# A minibinder against a glucosamine-phosphate N-acetyltransferase

A tryptophan, set in a helix just beyond a short loop, was the most distinctive residue of the site on this glucosamine-phosphate N-acetyltransferase from the unclassified Parcubacteria group. All structures and binding outcomes here came from computation, and none was measured.

Target sequence: MSSGHGWRYRPVIIREMHVEDLARGFLETLQSLSTTGNLTPIEWTDVYNELRNDPVYRIFVAEEDKKVIGTITLLLERKFIHAGGMVGHIEDVAVRKGWQGQGVGRKLVEHALREAEQFGCYKVILDCGEDNVLFYEKLGFRKHEICMRRDMT

Starting 63-residue binder: RRAAEPFLAPIDEDGNVTVYAMDENQTFHEVEATRNREARTITATYDGETYELREDEANVVFL

Predicted complex (target, then binder):
Amino acid sequence: MSSGHGWRYRPVIIREMHVEDLARGFLETLQSLSTTGNLTPIEWTDVYNELRNDPVYRIFVAEEDKKVIGTITLLLERKFIHAGGMVGHIEDVAVRKGWQGQGVGRKLVEHALREAEQFGCYKVILDCGEDNVLFYEKLGFRKHEICMRRDMT
Amino acid sequence: RRAAEPFLAPIDEDGNVTVYAMDENQTFHEVEATRNREARTITATYDGETYELREDEANVVFL
Repeated sequence: MSSGHGWRYRPVIIREMHVEDLARGFLETLQSLSTTGNLTPIEWTDVYNELRNDPVYRIFVAEEDKKVIGTITLLLERKFIHAGGMVGHIEDVAVRKGWQGQGVGRKLVEHALREAEQFGCYKVILDCGEDNVLFYEKLGFRKHEICMRRDMT
Repeated sequence: RRAAEPFLAPIDEDGNVTVYAMDENQTFHEVEATRNREARTITATYDGETYELREDEANVVFL
């Protein structure tokens, strides 16, 4: 009730990523999550075009005043299990510092869940740190299995 | 004068261009630019210097 009430509203739009987002805060938003690396604009554009043309990848952004303030990636993973079932896999959920705690992450996840439903996914999976478990549980997720990691370098 | 300038210059469906220069920290900054459609070039000014970007040689992206 009290949080966000009485503030000047600014519309937050959830949409597919576009190439100009690379220059409108997309990389900075991801940097709140992890290091993005040092690529040239051409190399960044090549990454974008590769993912844009791959039906596995659905990248959405939260936009405020023409700037990216949040992002989510939904992977659509076809499997032989469940008779050719589709699994939605959420990765790279990031909200720009200064916008956290204002419902942006929830809107992004809700959008990804609607997309997964539209594609007929029989489940949606993700991994998260312990500090984010309650956030995802309020969105209908439950702890299920443990994420195992091996660094290849 | 550098051949590989760190520019992203998307051109929208109406043919308008916005030019961004990328700094050493991977941060893009919008810069002043004009497009010459006949010459197929984009002239951009960044950090007090003027650059000529050729559409076929620059970091130009068509949407």

That tryptophan was the target's W44. Binder Q26 hydrogen-bonded to it and to the backbone of target L39, while resting against N38. Binder F28 lay against the target's L22, A23 and P41, and M22 against T40 and P41. Binder Y20 touched A23 and hydrogen-bonded to R24, while P10, V61 and N59 met the target's E20, V19 and I42, respectively.

Every substitution was in the binder, and each mutant was built on and compared with the running best, initially the starting design.

## Q26E

Under the Q26E variant, interaction with the target was predicted to be strongly disfavoured. No reliable pose emerged. Glutamate keeps the shape of glutamine but is charged and cannot donate a hydrogen bond, which probably suited the target's L39 backbone and W44 poorly.

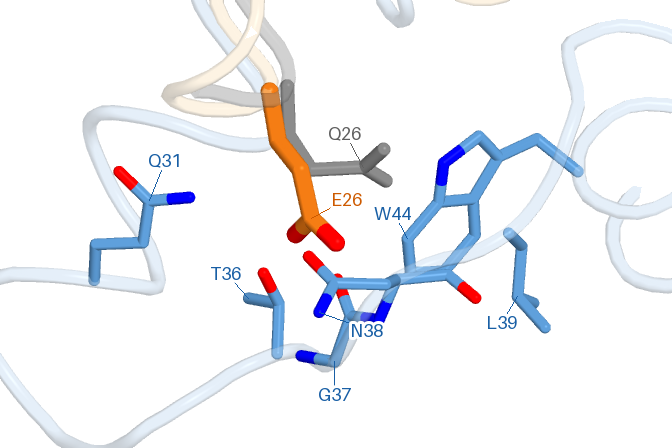
Q26E laid onto the earlier pose near target N38, L39 and W44, with the old side chain gray, the new one orange and target residues blue. Throughout, dashed lines are the polar contacts of just the one model drawn; the text goes by what most predictions agree on, which may be fewer bonds.

## L8F/Q26L/F28R/L63N

Introduced into the running best, L8F/Q26L/F28R/L63N produced a large loss in predicted binding. The mutant could not be placed with confidence. Leucine lacked the hydrogen-bonding amide of Q26, and arginine brought charge to a position facing the target's nonpolar L22, A23 and P41. Either could have hurt, as could replacing the lightly contacting leucines.

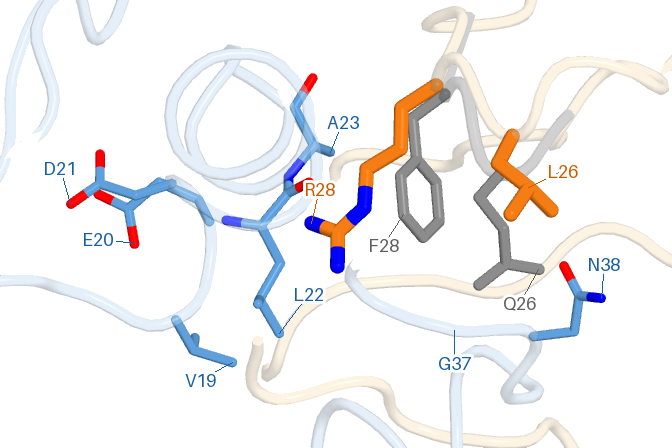
Q26L and F28R laid onto the earlier pose, with target residues including L22, A23 and N38.

## Q26H/F28I

When Q26H/F28I was put into the binder, predicted affinity fell sharply. The pose was again uncertain. Histidine can hydrogen-bond, but with different geometry from glutamine, and isoleucine is hydrophobic but lacks the broad face of phenylalanine. Their effects could not be separated.

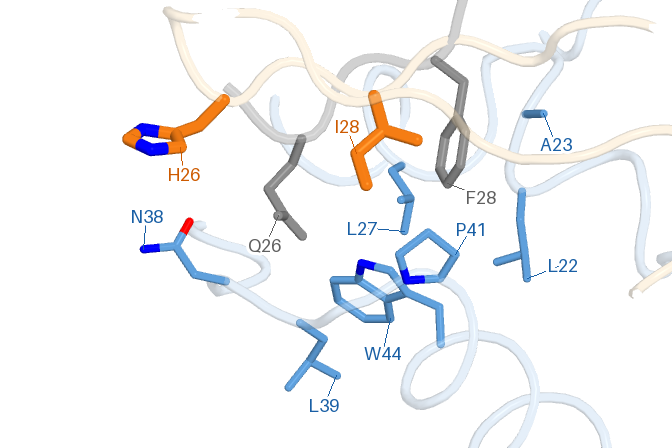
Q26H and F28I laid onto the earlier pose, with target residues including L22, L39, P41 and W44.

## P6L/L8F/F28L/T50R

With P6L/L8F/F28L/T50R, the modelled interaction was much weaker. No dependable pose was found. Of the residues replaced, only F28 had packed firmly on the target; P6 and L8 had grazed it, and T50 had no consistent contact. Losing the ring was a plausible but unproven cause.

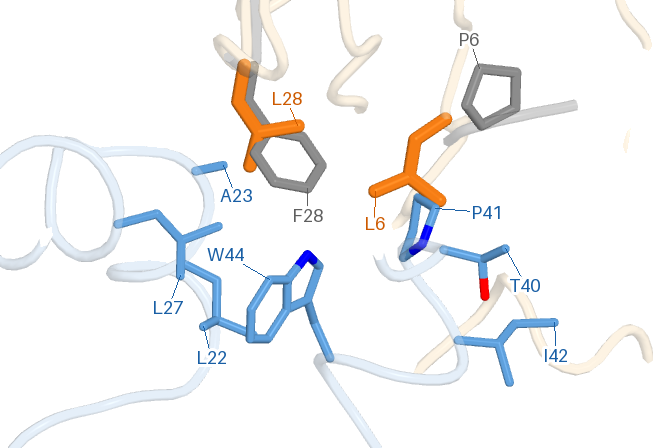
F28L and P6L laid onto the earlier pose, with target residues including L22, A23 and P41.

## F7Y

F7Y produced a large loss in predicted binding. The binder no longer had a well-defined placement. F7 had only brushed the target's P41, so the contacts did not explain why an added hydroxyl cost so much.

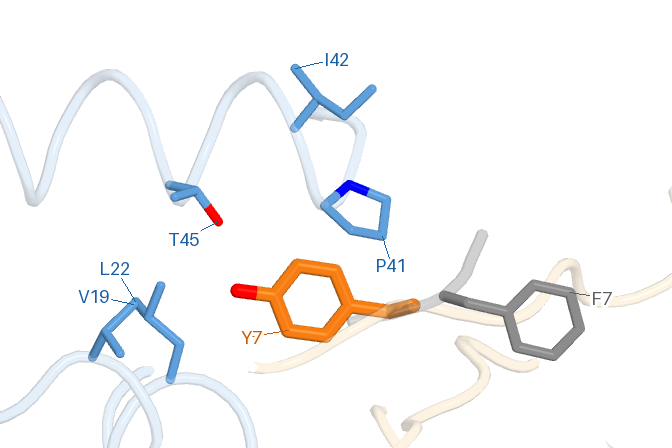
F7Y laid onto the earlier pose, with target residues including P41, I42 and T45.

## F7T/L63S

With F7T/L63S in the binder, predicted affinity dropped steeply. The pose was unresolved. Small polar side chains replaced hydrophobic ones that had lightly touched the target, F7 at P41 and L63 at V19 and E20. The cost may have lain partly in the binder's own packing.

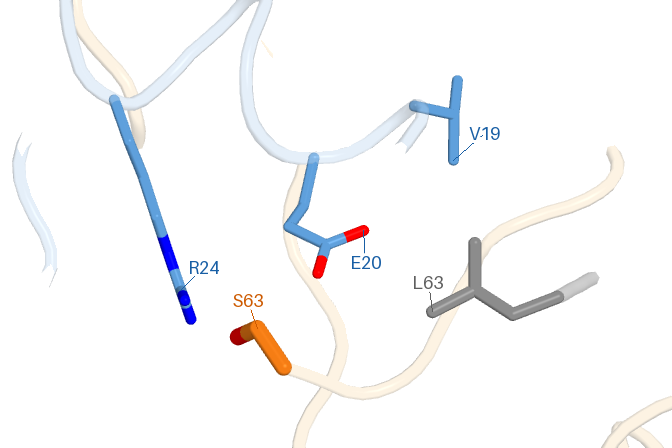
L63S laid onto the earlier pose beside target V19, E20 and R24.

## F7N/L63W

Under the F7N/L63W variant, interaction was predicted to be disfavoured. The loss was more moderate, though the pose remained doubtful. Position 7 again became polar, while the terminal residue near target V19 and E20 grew bulkier, and neither change was isolated.

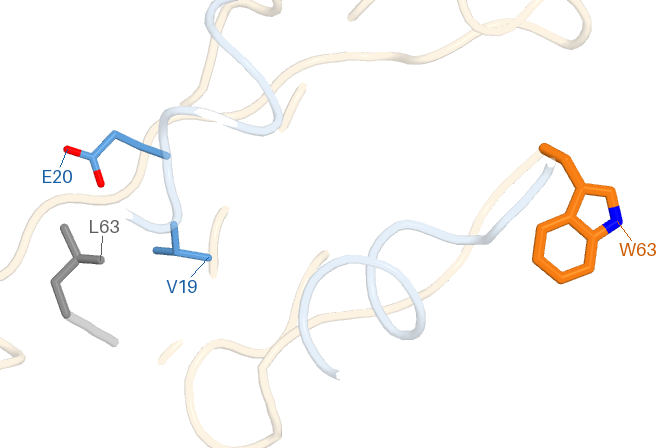
L63W laid onto the earlier pose beside target V19 and E20.

## P10F

Introduced into the running best, P10F produced a large gain in predicted binding. Proline had packed only against the target's E20, whereas phenylalanine reached V19 too. Elsewhere, binder A58 settled against target I42, and L63 against E20. The ring probably covered more nonpolar surface, and removing proline may also have suited the binder's first strand. This mutant became the running best.

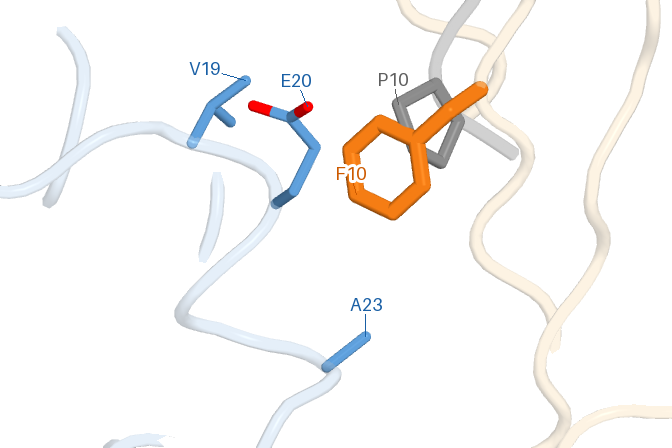
P10F beside target V19, E20 and A23.

## F28Y/V61A

When F28Y/V61A was put into the binder, predicted affinity fell a long way. There was no trustworthy pose. Tyrosine added a hydroxyl by the target's nonpolar L22, A23 and P41, and alanine trimmed a valine that now only skimmed V19 and T45. Either might have been responsible.

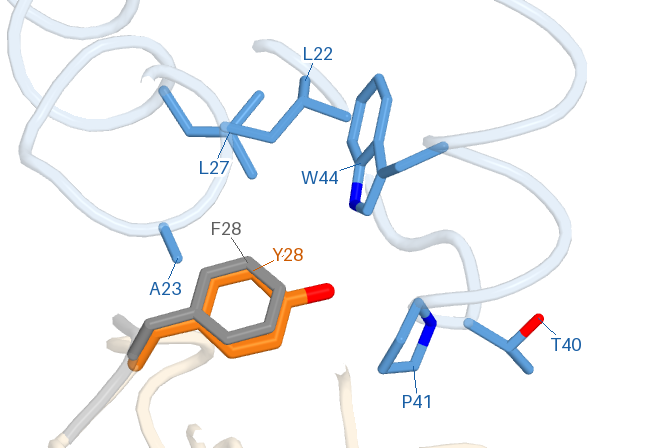
F28Y laid onto the earlier pose, with target residues including L22, A23 and P41.

## L8M/F10E/Q26M/L63F

For L8M/F10E/Q26M/L63F, interaction was predicted to be heavily disfavoured. Its placement was uncertain. Glutamate at position 10 put a negative charge by the target's E20, and methionine could not reproduce the hydrogen bonds of Q26. Both were likely liabilities, although positions 8 and 63 changed as well.

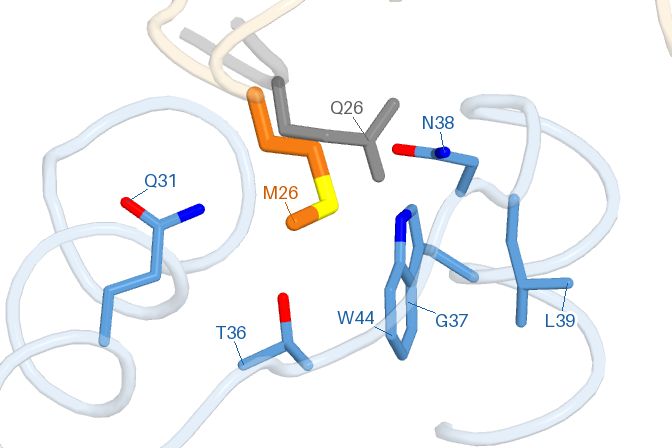
Q26M with target residues including N38, L39 and W44.

## A58G

A58G produced essentially no net change in predicted binding. Alanine had packed against the target's I42, while glycine hardly reached it, suggesting that this methyl group contributed little. The running best was unchanged.

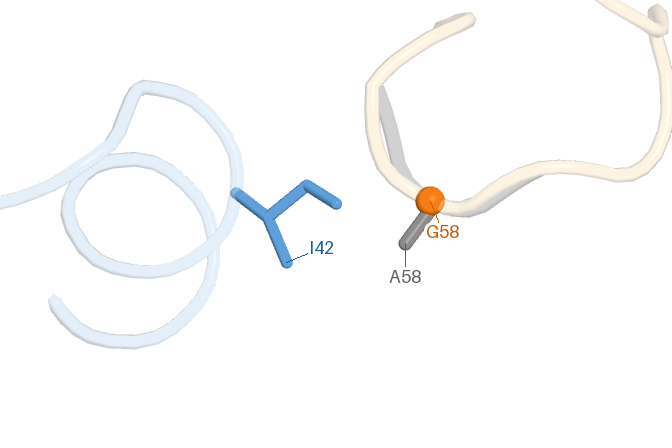
A58G beside target I42.

## E5L/Y20F/I42V/A58G

With E5L/Y20F/I42V/A58G in the binder, predicted affinity rose. F20 gave up the tyrosine's hydrogen bond to target R24 and packed against that residue instead, retaining contact with A23. The aliphatic stretch of an arginine can make a good partner for a ring.

L5 grazed target P41 as E5 had, the binder's own residue 42 stayed off the interface, and A58G had been neutral alone. Y20F was thus a plausible contributor, but was not isolated. All four substitutions entered the running best.

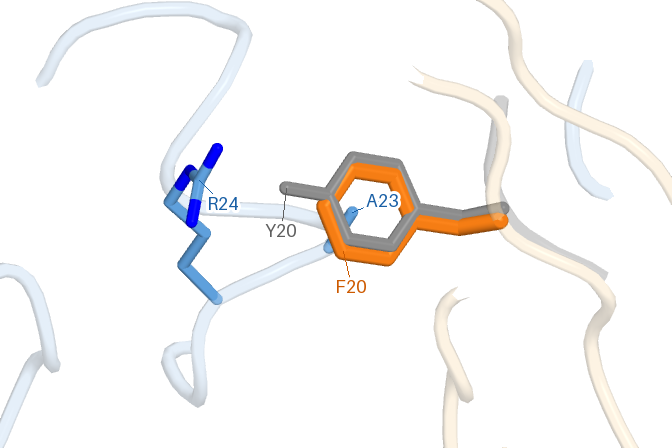
Y20F beside target A23 and R24.

## F28Y/N59R

Under the F28Y/N59R variant, interaction was predicted to be strongly disfavoured. Y28 still lay against the target's L22, A23 and P41, and R59 against I42, so the contacts did not account for the loss. Both F28Y mutants had fared badly, hinting at a cost for burying the hydroxyl, though each carried another substitution.

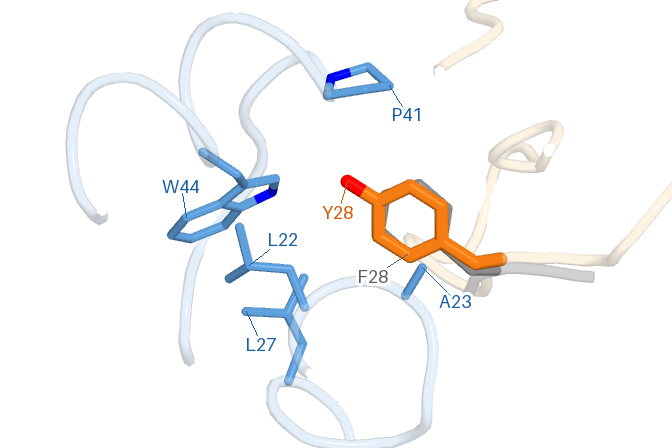
F28Y with target residues including L22, A23 and P41.

## F7L/L8I/Q26L/L63I

Introduced into the running best, F7L/L8I/Q26L/L63I produced a large loss in predicted binding. L26 still touched the target's N38, but the hydrogen bonds to the L39 backbone and W44 were gone. I8 packed more closely on P41, while positions 7 and 63 kept their contacts. The missing amide was the likeliest cause, consistent with every other Q26 mutant.

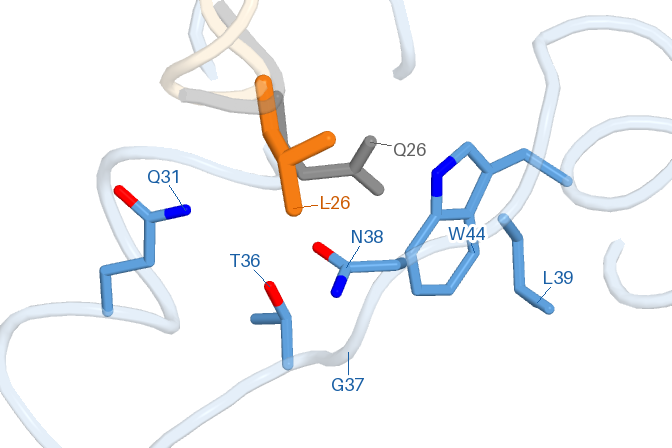
Q26L with target residues including N38, L39 and W44.

## R2Y/A4G/M22F/T27D

When R2Y/A4G/M22F/T27D was put into the binder, predicted affinity declined sharply. No convincing pose remained. A rigid ring replaced the flexible methionine against target T40 and P41, and aspartate brought like charge near target E28. These were possible causes, as were the changes to the loosely contacting R2 and A4.

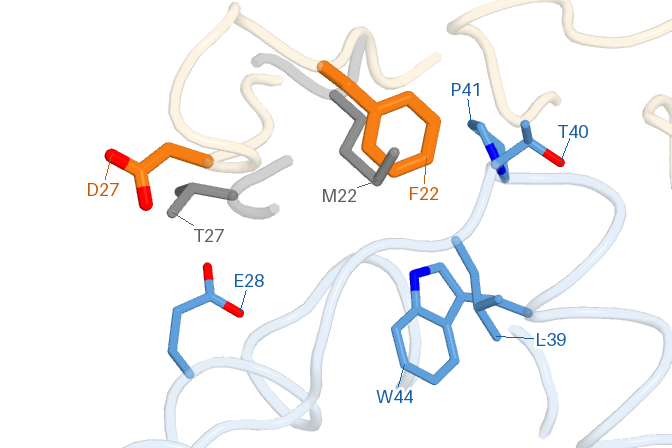
M22F and T27D laid onto the earlier pose, with target residues including E28, T40 and P41.

## F28W

Under the F28W variant, interaction was predicted to be disfavoured. Tryptophan kept the packing against target L22, A23 and P41 and added a hydrogen bond to the L22 backbone, but this did not translate into a gain. Together with the other replacements here, it suggested a spot closely fitted to phenylalanine's size and nonpolar ring.

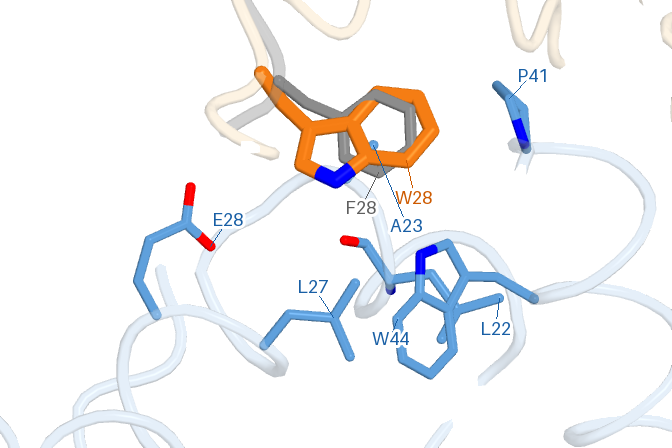
F28W with target residues including L22, A23 and P41.

## R1D/F7L

Introduced into the running best, R1D/F7L produced a gain in predicted binding. Residue 1 had no lasting target contact before or after, and L7 brushed P41 as F7 had. Neighbouring L8, however, now packed against target T45. A small shift of the strand might have helped, but neither substitution could be credited alone. Both were kept.

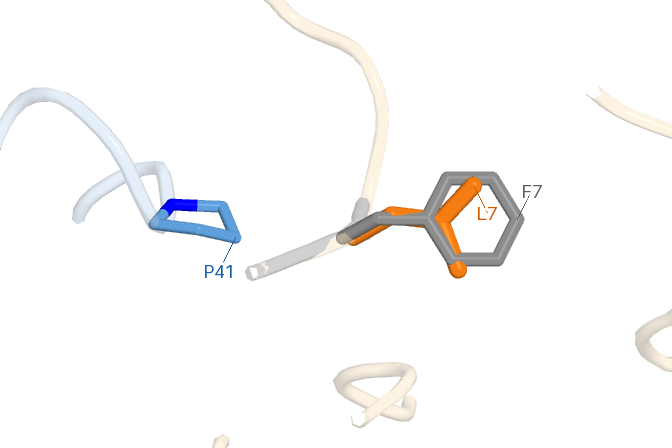
F7L beside target P41.

## The final design

The R1D/F7L mutant was the overall best, carrying R1D/E5L/F7L/P10F/Y20F/I42V/A58G relative to the start. Its predicted binding was far better, and its interface was modelled with confidence.

Final sequence: DRAALPLLAFIDEDGNVTVFAMDENQTFHEVEATRNREARTVTATYDGETYELREDEGNVVFL

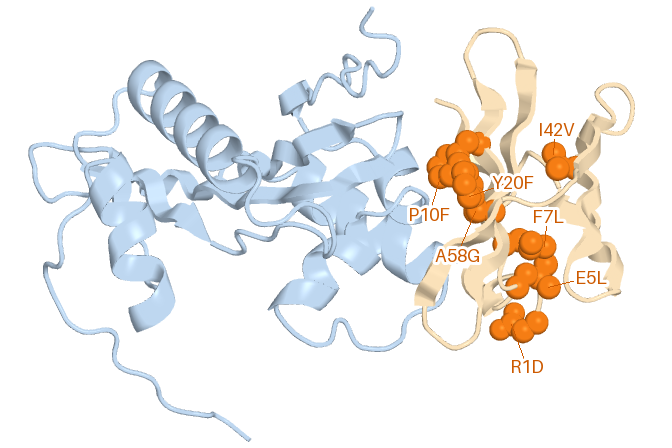
The final complex, with the target pale blue, the binder pale orange and side chains that differ from the start as orange spheres.

## What the predictions favoured

The predictions favoured a largely hydrophobic binder face with a well-placed amide. That amide was Q26, hydrogen-bonded to the target's L39 backbone and W44 and resting on G37 and N38. Phenylalanine was preferred at position 28, against target L22, A23, L27 and P41, and at position 10, over V19, E20 and A23, where it gave the clearest single improvement.

Support was less direct for the rest of the interface: binder F20 on target A23 and R24, flexible M22 on T40 and P41, aliphatic L8 on P41 and T45, and N59 on I42. Position 7 did best with leucine or phenylalanine, and position 58 tolerated glycine.

The predictions argued against replacing Q26, even with glutamate, and against smaller, larger or more polar residues at position 28. Polar groups at position 7 also looked unwise, as did acidic residues facing the target's E20 or E28, although the evidence on those acids came only from combined substitutions.